Biochemist: Which surface does the binder cover on this DnaA/Hda family protein from Lactobacillaceae? It is a 76-residue minibinder, and these are the sequences.

Target: MMNNDHLKMILVRGENYEFRERLINQAFDTGVTIVEVEQFMEDYEASQRGGQVGAQKFKDRYDDYDVLVIENLEQLAGNRAKLQEKLFDRVYARSHAGKLTVLSGNAAFIIAGESEEYLQMLSLGKNIFVG

Starting binder: MSRRSRKRAEFEDGQVTFLTRSGKEITIDPDSPEDKEAAKIQVAKVVFDNPDDPNVLAALKMLGIRVEDDGTIYLN

Predicted structure:
């Protein structure tokens, strides 16, 4: 993991939610799945009620998307280290499989976490500032 | 004069045409002020297609798009 320049992760950062959404929706022809971070959190919580089978279904679902976009990532901030770790796990697994993950939110979302691994992952992402 | 020598990005008449991995062409015209948002979307398409290609990043710099040494791109 020493050469993280090849992490297939892009950070789309900007205050204008509507422009971020238009840019992302229009940048891909097909194969993109856009998930609000609140939906990601709900899906994770639901997976916990399904035990080991539920957890595996969650992983398979999120790892199987061709391009995954997580929106409004600033809402994963604060005391949510477990959820930050789960997102970290999915980004890494997807990148290892050659699949792009786009993390989208306001310009400051990369400093809003408690998991050191998650924050380190964000520091290695390619940034696009969109105003 | 080989016509098979295709680059990821080609300059012509103040525009850059990028070749995606699927073989589609994306053209960016930095001198079209009437549709600045569309130009930003075309840049995003190019970056999402191949975010780590230094030739793509160099071509964006030549268009006047701010690209930092670490690959950070500003579309504001």
């Amino acid at each position: 993991m020493m050469n993280n320049d090849h992490l297939k992760m892009i950070l789309v950062r900007g205050e204008n939610y509507e422009f971020r959404e238009r840019l992302i929706n229009q940048a891909f022809d097909t194969g993109v799945t856009i998930v609000e971070v609140e939906q990601f959190m709900e899906d994770y919580e639901a997976s916990q009620r399904g035990g080991q089978v539920g957890a595996q279904k969650f992983k398979d679902r999120y790892d199987d998307y061709d391009v995954l976009v997580i929106e409004n990532l600033e809402q994963l901030a604060g005391n949510r280290a477990k959820l930050q770790e789960k997102l970290f796990d999915r980004v890494y697994a997807r990148s290892h499989a050659g699949k792009l993950t786009v993390l989208s939110g306001n310009a400051a979302f990369i400093i809003a976490g408690e998991s050191e691994e998650y924050l380190q992952m964000l520091s290695l992402g390619k940034n696009i500032f969109v105003g | 004069m080989s016509r098979r020598s295709r680059k990821r990005a080609e300059f012509e008449d103040g525009q850059v045409t990028f070749l995606t991995r699927s073989g589609k062409e994306i053209t960016i015209d930095p001198d079209s002020p009437e549709d600045k948002e569309a130009a930003k979307i075309q840049v995003a398409k190019v970056v999402f297609d191949n975010p780590d290609d230094p030739n793509v990043l160099a071509a964006l710099k030549m268009l006047g798009i701010r690209v930092e040494d670490d690959g950070t791109i500003y579309l504001n």

Structural biologist: A largely hydrophobic patch and the strand beside it. The binder's first helix lies across target Phe19, Leu23, Ala27 and Phe28, while its last strand pairs with target Asn127 and Phe129. All structures and binding outcomes here are computed, not measured. Each candidate is compared with the template, the best design so far.

Biochemist: Judge A44L, P51L, A58E and G64D together: does binding drop?

Structural biologist: No, it is predicted to climb sharply, and this becomes the template. In the binder's first helix, Ala44 touches target Leu23, whereas Leu44 also reaches Ile10, Ile24, Ala27 and Phe28. In the following loop, Leu51 keeps proline's contact with target Ile10 and adds packing and a backbone hydrogen bond to Lys126. Positions 58 and 64 make no lasting contact. Better hydrophobic filling plausibly outweighs binder Glu37's lost salt bridge to target Arg22, though no mutation is isolated.

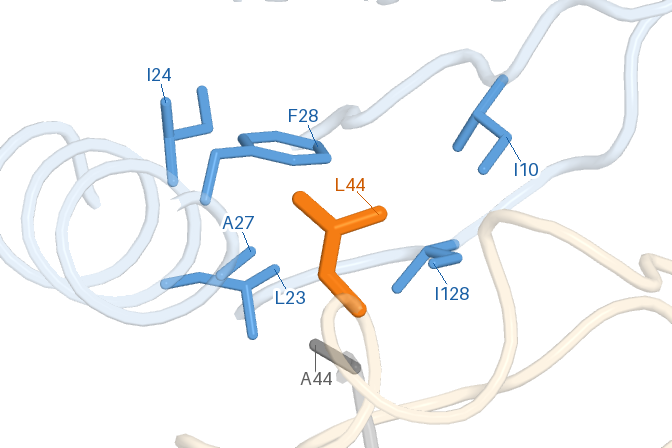
A44L beside target Ile10, Leu23, Ile24, Ala27 and Phe28, with the old side chain gray, the new one orange and target residues blue. Only one of the repeated predictions is pictured each time, with dashes for its possible hydrogen bonds; a bond that most other predictions lack is treated as absent in the text.

Biochemist: Do L57I, G71F, I73P and L75Y reduce affinity?

Structural biologist: Yes, predicted affinity falls steeply, with no reliable binding mode. In the template, binder Leu57 grazes target Lys126, loop residue Gly71 hydrogen-bonds to it, and Ile73 and Leu75 pair with the target strand. Proline lacks the amide hydrogen that pairing uses, making Pro73 one suspect.

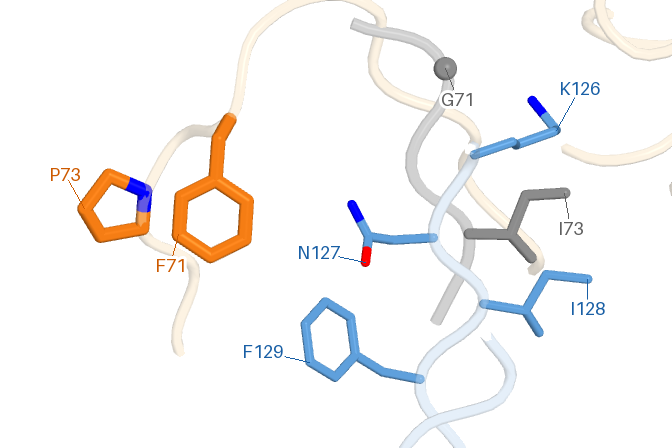
G71F and I73P overlaid on the template's pose, near target Lys126 through Phe129.

Biochemist: True or false: K40F, Q42R, D70E and N76Q strengthen binding.

Structural biologist: False; modelled binding gets far weaker, and the docking becomes uncertain. Binder helix residues Lys40 and Gln42 only brush the target helix, loop residue Asp70 has no stable partner, and terminal Asn76 skims target Phe19. Such light contacts don't explain the loss.

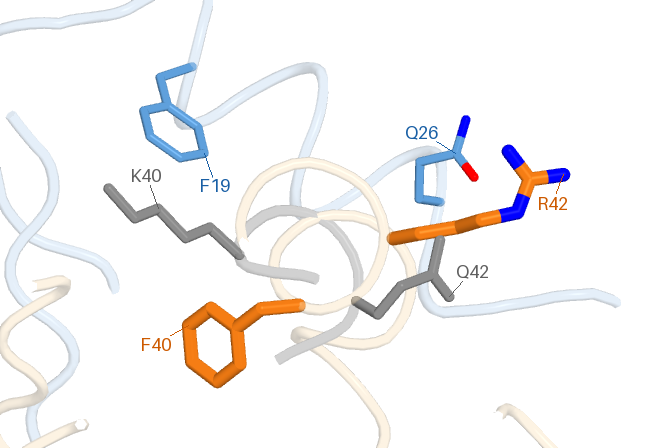
K40F and Q42R overlaid on the template's pose, near target Phe19 and Gln26.

Biochemist: What about F48Y with D52N? Worth it?

Structural biologist: Probably, yes. A gain is predicted, and both mutations enter the template. Tyr48, in the binder helix, rests against target Phe28 and Leu100 as phenylalanine does. In the loop, Asp52's hydrogen bond to target His6 and salt bridge to Lys126 give way to a hydrogen bond from Asn52 to Lys126. Binder Ile41 also picks up target Leu23. These changes don't clearly account for the gain.

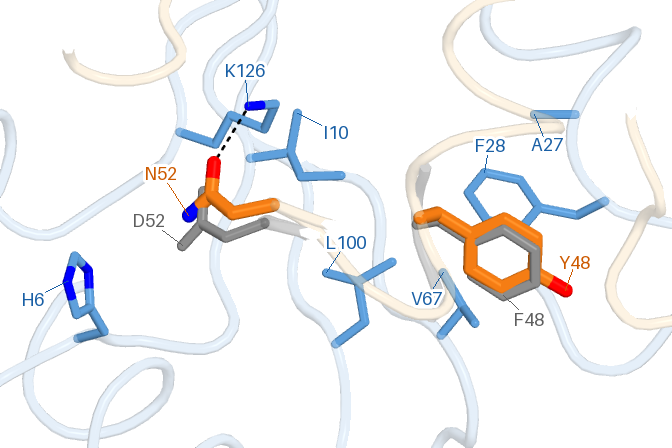
F48Y and D52N with target His6, Phe28, Leu100 and Lys126.

Biochemist: Is combining Y48F, L51P, N52D and I73V a gain or a loss?

Structural biologist: A large predicted loss. Phe48 shifts off target Leu100 toward Ile10 and Val12, Pro51 lets go of Ile10, and Asp52 bonds to His6 instead of Lys126. The shorter Val73 keeps the strand pairing but loses Lys126. Binder Ile41 and Leu44 shed contacts too, suggesting a less snug helix.

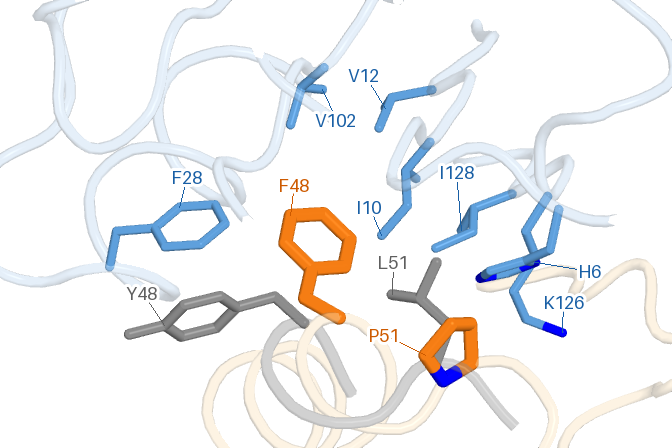
Y48F and L51P with target Ile10, Val12, Phe28 and Lys126.

Biochemist: Judge S22Q, L44P, L51V and T72E: does binding drop?

Structural biologist: Yes, heavily in the prediction, which finds no convincing complex. Proline probably distorts the helix while removing Leu44's broad hydrophobic contact. The rest are in binder loops: Ser22 grazes target Asp29, Leu51 covers Ile10, and Thr72 leans on Asn127 and Phe129. Their share is unclear.

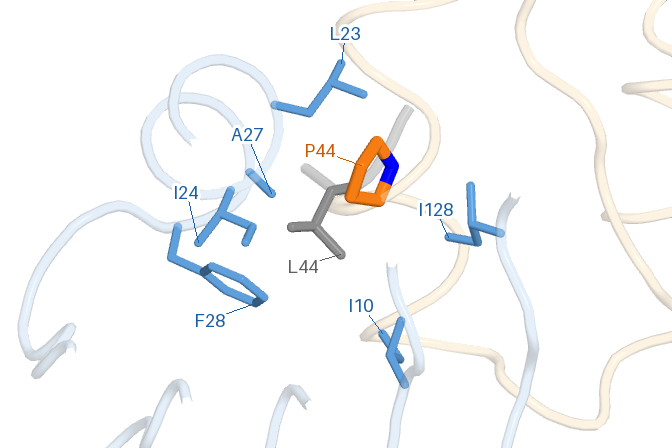
L44P beside target Ile10, Leu23, Ile24 and Phe28.

Biochemist: Do I41V, K45N, I73L and L75R reduce affinity?

Structural biologist: Yes, expected affinity plunges, and the binder has no dependable placement. In the template, Ile41 and Lys45 lie on the target helix, and Ile73 on target Lys126 and Ile128. Leu75 sits against target Phe19, Leu23 and Ile128, greasy surroundings likely to suit arginine's charge poorly.

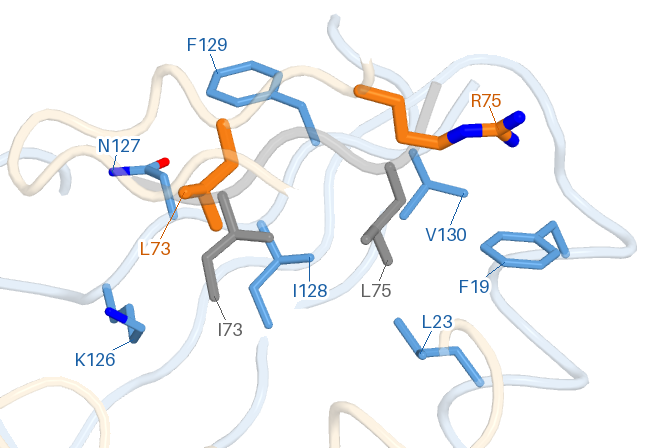
I73L and L75R overlaid on the template's pose, near target Phe19, Leu23 and Ile128.

Biochemist: True or false: Y74A with L75N strengthens binding.

Structural biologist: False; predicted binding is much weaker, without a trustworthy pose. Alanine removes the ring that lies on target Phe129, and asparagine makes Leu75's hydrophobic site polar. The binder strand seems to need side-chain packing as well as backbone pairing.

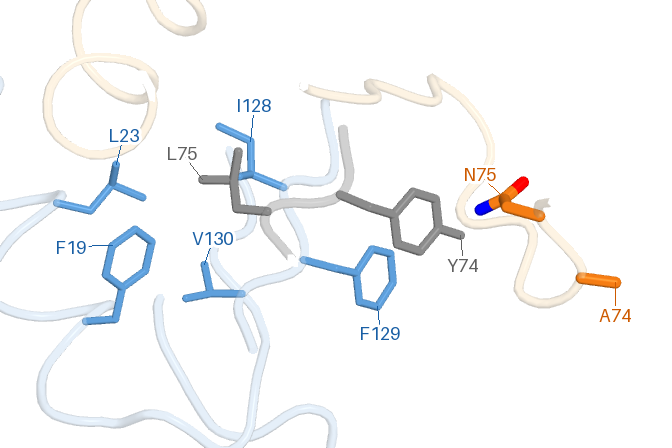
Y74A and L75N overlaid on the template's pose, near target Phe19, Leu23 and Phe129.

Biochemist: Is K45P with Y48F worth it?

Structural biologist: Probably not; binding is predicted to fall a long way. Pro45 still touches target Ala27, but Phe48 swings from Leu100 toward Ile10 and Val12. Binder Leu44 loses target Ile10 and Ile24, and Ile41 loses Phe19. A proline-bent helix would fit that pattern.

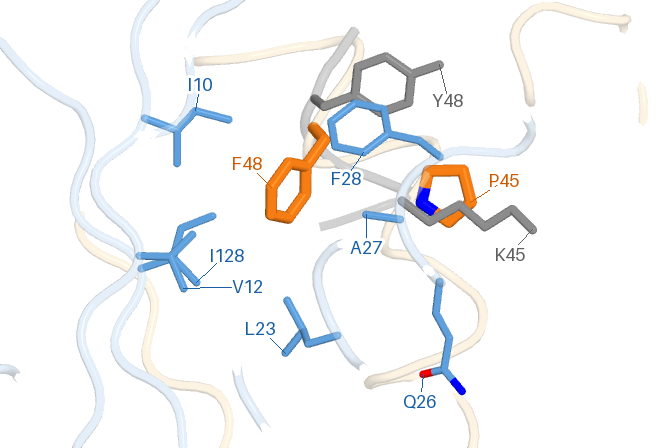
K45P and Y48F with target Ile10, Val12, Ala27 and Phe28.

Biochemist: K40F with I41M: gain or loss?

Structural biologist: A large loss, as computed. Met41 keeps isoleucine's partners, target Phe19, Arg22, Leu23 and Gln26. Phe40 merely skims Leu23, so its ring adds little packing, and binder Leu75 loses target Phe19. Those modest changes leave the size of the drop unexplained.

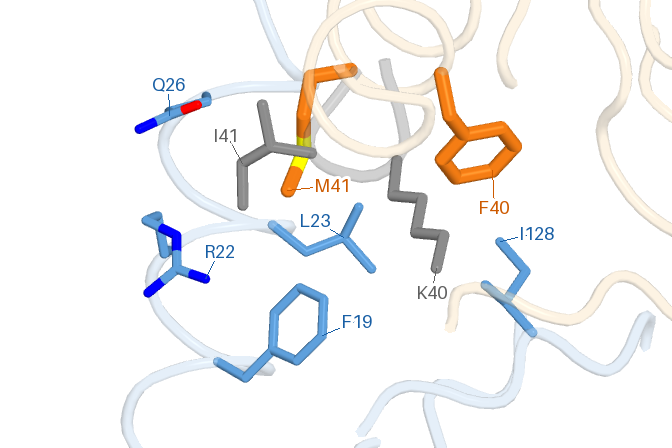
K40F and I41M with target Phe19, Arg22, Leu23 and Gln26.

Biochemist: Judge K40E with L75N: does binding drop?

Structural biologist: Yes, a steep drop is predicted, with no settled docking. Glu40 reverses a charge at the interface rim, and Asn75 again replaces the leucine that bridges the target's helix and strand. That recurrence casts suspicion on Asn75 without isolating it.

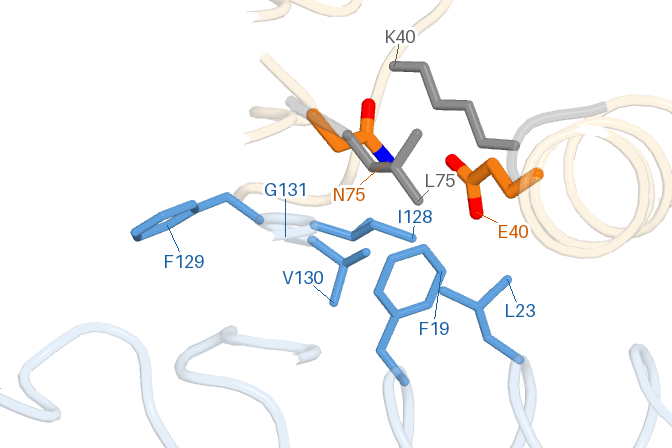
K40E and L75N with target Phe19, Leu23 and Ile128.

Biochemist: Do T20V, I41V, K45R and Y48F reduce affinity?

Structural biologist: No, predicted affinity is about steady, so the template stays. Binder strand position 20 has no persistent contact either way. Val41 loses target Leu23 but holds Phe19, Arg22 and Gln26. Arg45 keeps Ala27, and Phe48 stays on Phe28 and Leu100. Binder Gln42 gains a hydrogen bond to target Gln26, perhaps compensating for the smaller valine.

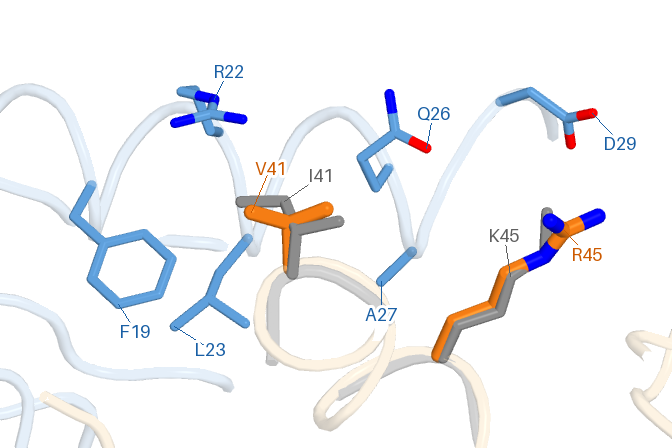
I41V and K45R with target Phe19, Leu23, Gln26 and Ala27.

Biochemist: True or false: F11K with Y48F strengthens binding.

Structural biologist: False; the model has it weakening greatly. Phe48 retains target Phe28 and Leu100 and adds Val67, while binder Arg21 gains a salt bridge to target Asp66, so contacts offer no explanation. Position 11, in the binder's first strand, has no regular target partner. Since the previous candidate tolerates Phe48, lysine here may unsettle the binder's own fold.

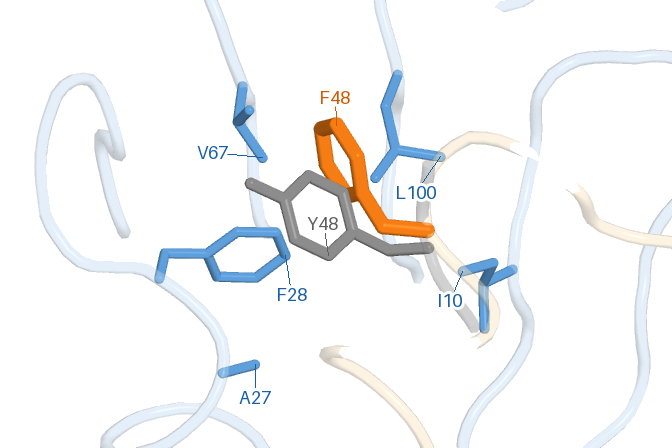
Y48F with target Phe28, Val67 and Leu100.

Biochemist: And L51F with L57I, worth it?

Structural biologist: Probably not; a fall is predicted. Phe51 keeps leucine's contacts with target Ile10 and Lys126 and spreads onto Lys8, Met9 and Leu100. Ile57, in the binder's second helix, loses a faint touch on Lys126. Wider contact need not mean better fit, though either mutation could be responsible.

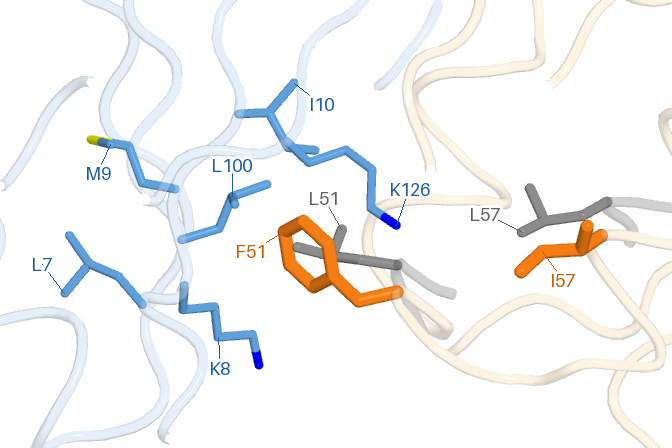
L51F and L57I with target Lys8, Met9, Ile10, Leu100 and Lys126.

Biochemist: S22A with Y48D: gain or loss?

Structural biologist: A predicted loss. Ala22, like serine, only grazes target Asp29. Asp48 still meets target Phe28 and Leu100, but a small charged group is probably a poorer partner for them than an aromatic ring.

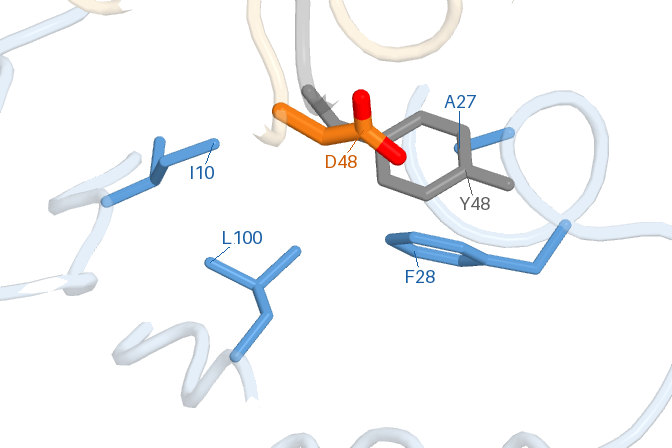
Y48D with target Ile10, Ala27, Phe28 and Leu100.

Biochemist: Judge I41T, L44R, K45H and I73V: does binding drop?

Structural biologist: Yes, predicted binding collapses, and no pose is credible. Arg44 would push a charge into the hydrophobic cluster around target Leu23 and Phe28, and Thr41 brings a hydroxyl toward Phe19. His45 changes the side chain over target Ala27 and Val73 trims the binder strand, so blame cannot be assigned.

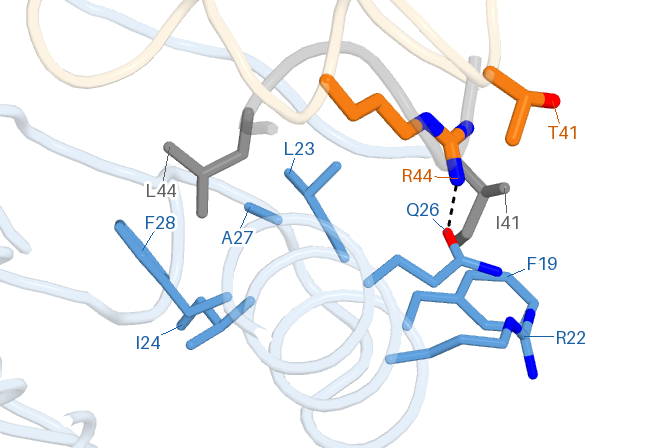
I41T and L44R with target Phe19, Leu23, Ile24 and Phe28.

Biochemist: Do I41Q, V47Y, I73T and L75V reduce affinity?

Structural biologist: Yes, modelled affinity decreases sharply, leaving the binder's position unresolved. Gln41 and Thr73 make hydrophobic contacts more polar, Val75 shortens the reach toward target Phe19 and Leu23, and Tyr47 adds bulk where the binder helix just brushes target Ile128. Helix and strand may both suffer.

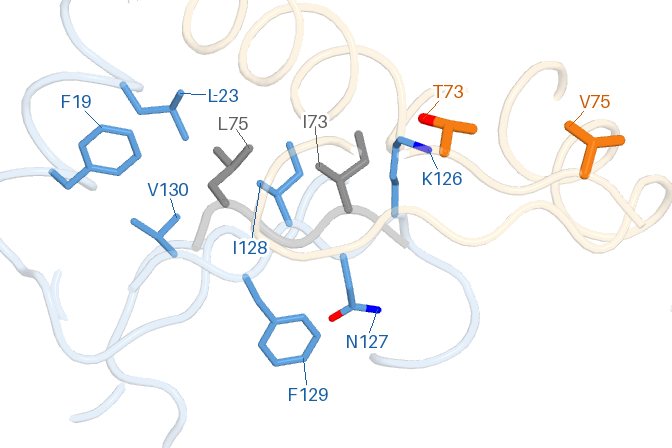
I73T and L75V overlaid on the template's pose, near target Phe19, Leu23 and Ile128.

Biochemist: Which design comes out best overall?

Structural biologist: The template carrying A44L, F48Y, P51L, D52N, A58E and G64D. Its modelled interface is confident, and it is predicted to bind far better than the start.

Final binder: MSRRSRKRAEFEDGQVTFLTRSGKEITIDPDSPEDKEAAKIQVLKVVYDNLNDPNVLEALKMLDIRVEDDGTIYLN

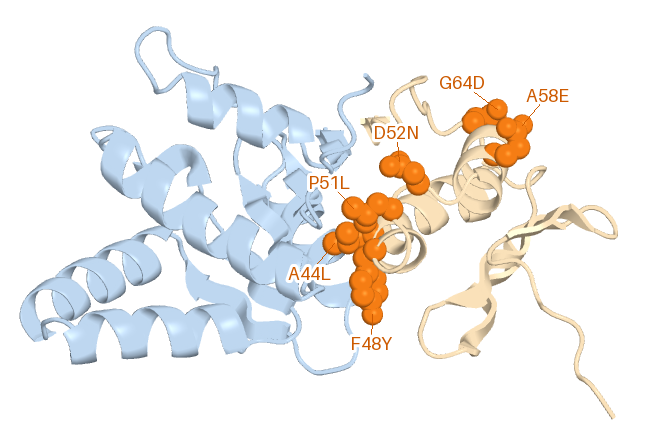
The final complex, target pale blue and binder pale orange, with side chains that differ from the start as orange spheres.

Biochemist: So what does this target want from a binder?

Structural biologist: The predictions favor a hydrophobic helix face beside a paired strand. On the binder helix, that means isoleucine or possibly valine at 41 against target Phe19, leucine at 44 among Ile10, Leu23 and Phe28, lysine or arginine at 45 over Ala27, and an aromatic at 48, preferably tyrosine, against Phe28 and Leu100. Binder Leu51, Asn52 and Gly71 gather around target Lys126. Then Thr72, Ile73, Tyr74 and Leu75 follow the target strand, with Ile73 and Leu75 supplying backbone hydrogen bonds and packing on Ile128.

Because the mutations come in groups, the warnings are inferences. The predictions argue against proline in the binding helix or strand, charged or polar side chains at 41, 44, 73 and 75, aspartate at 48, phenylalanine at 40 or 51, and lysine in place of binder Phe11.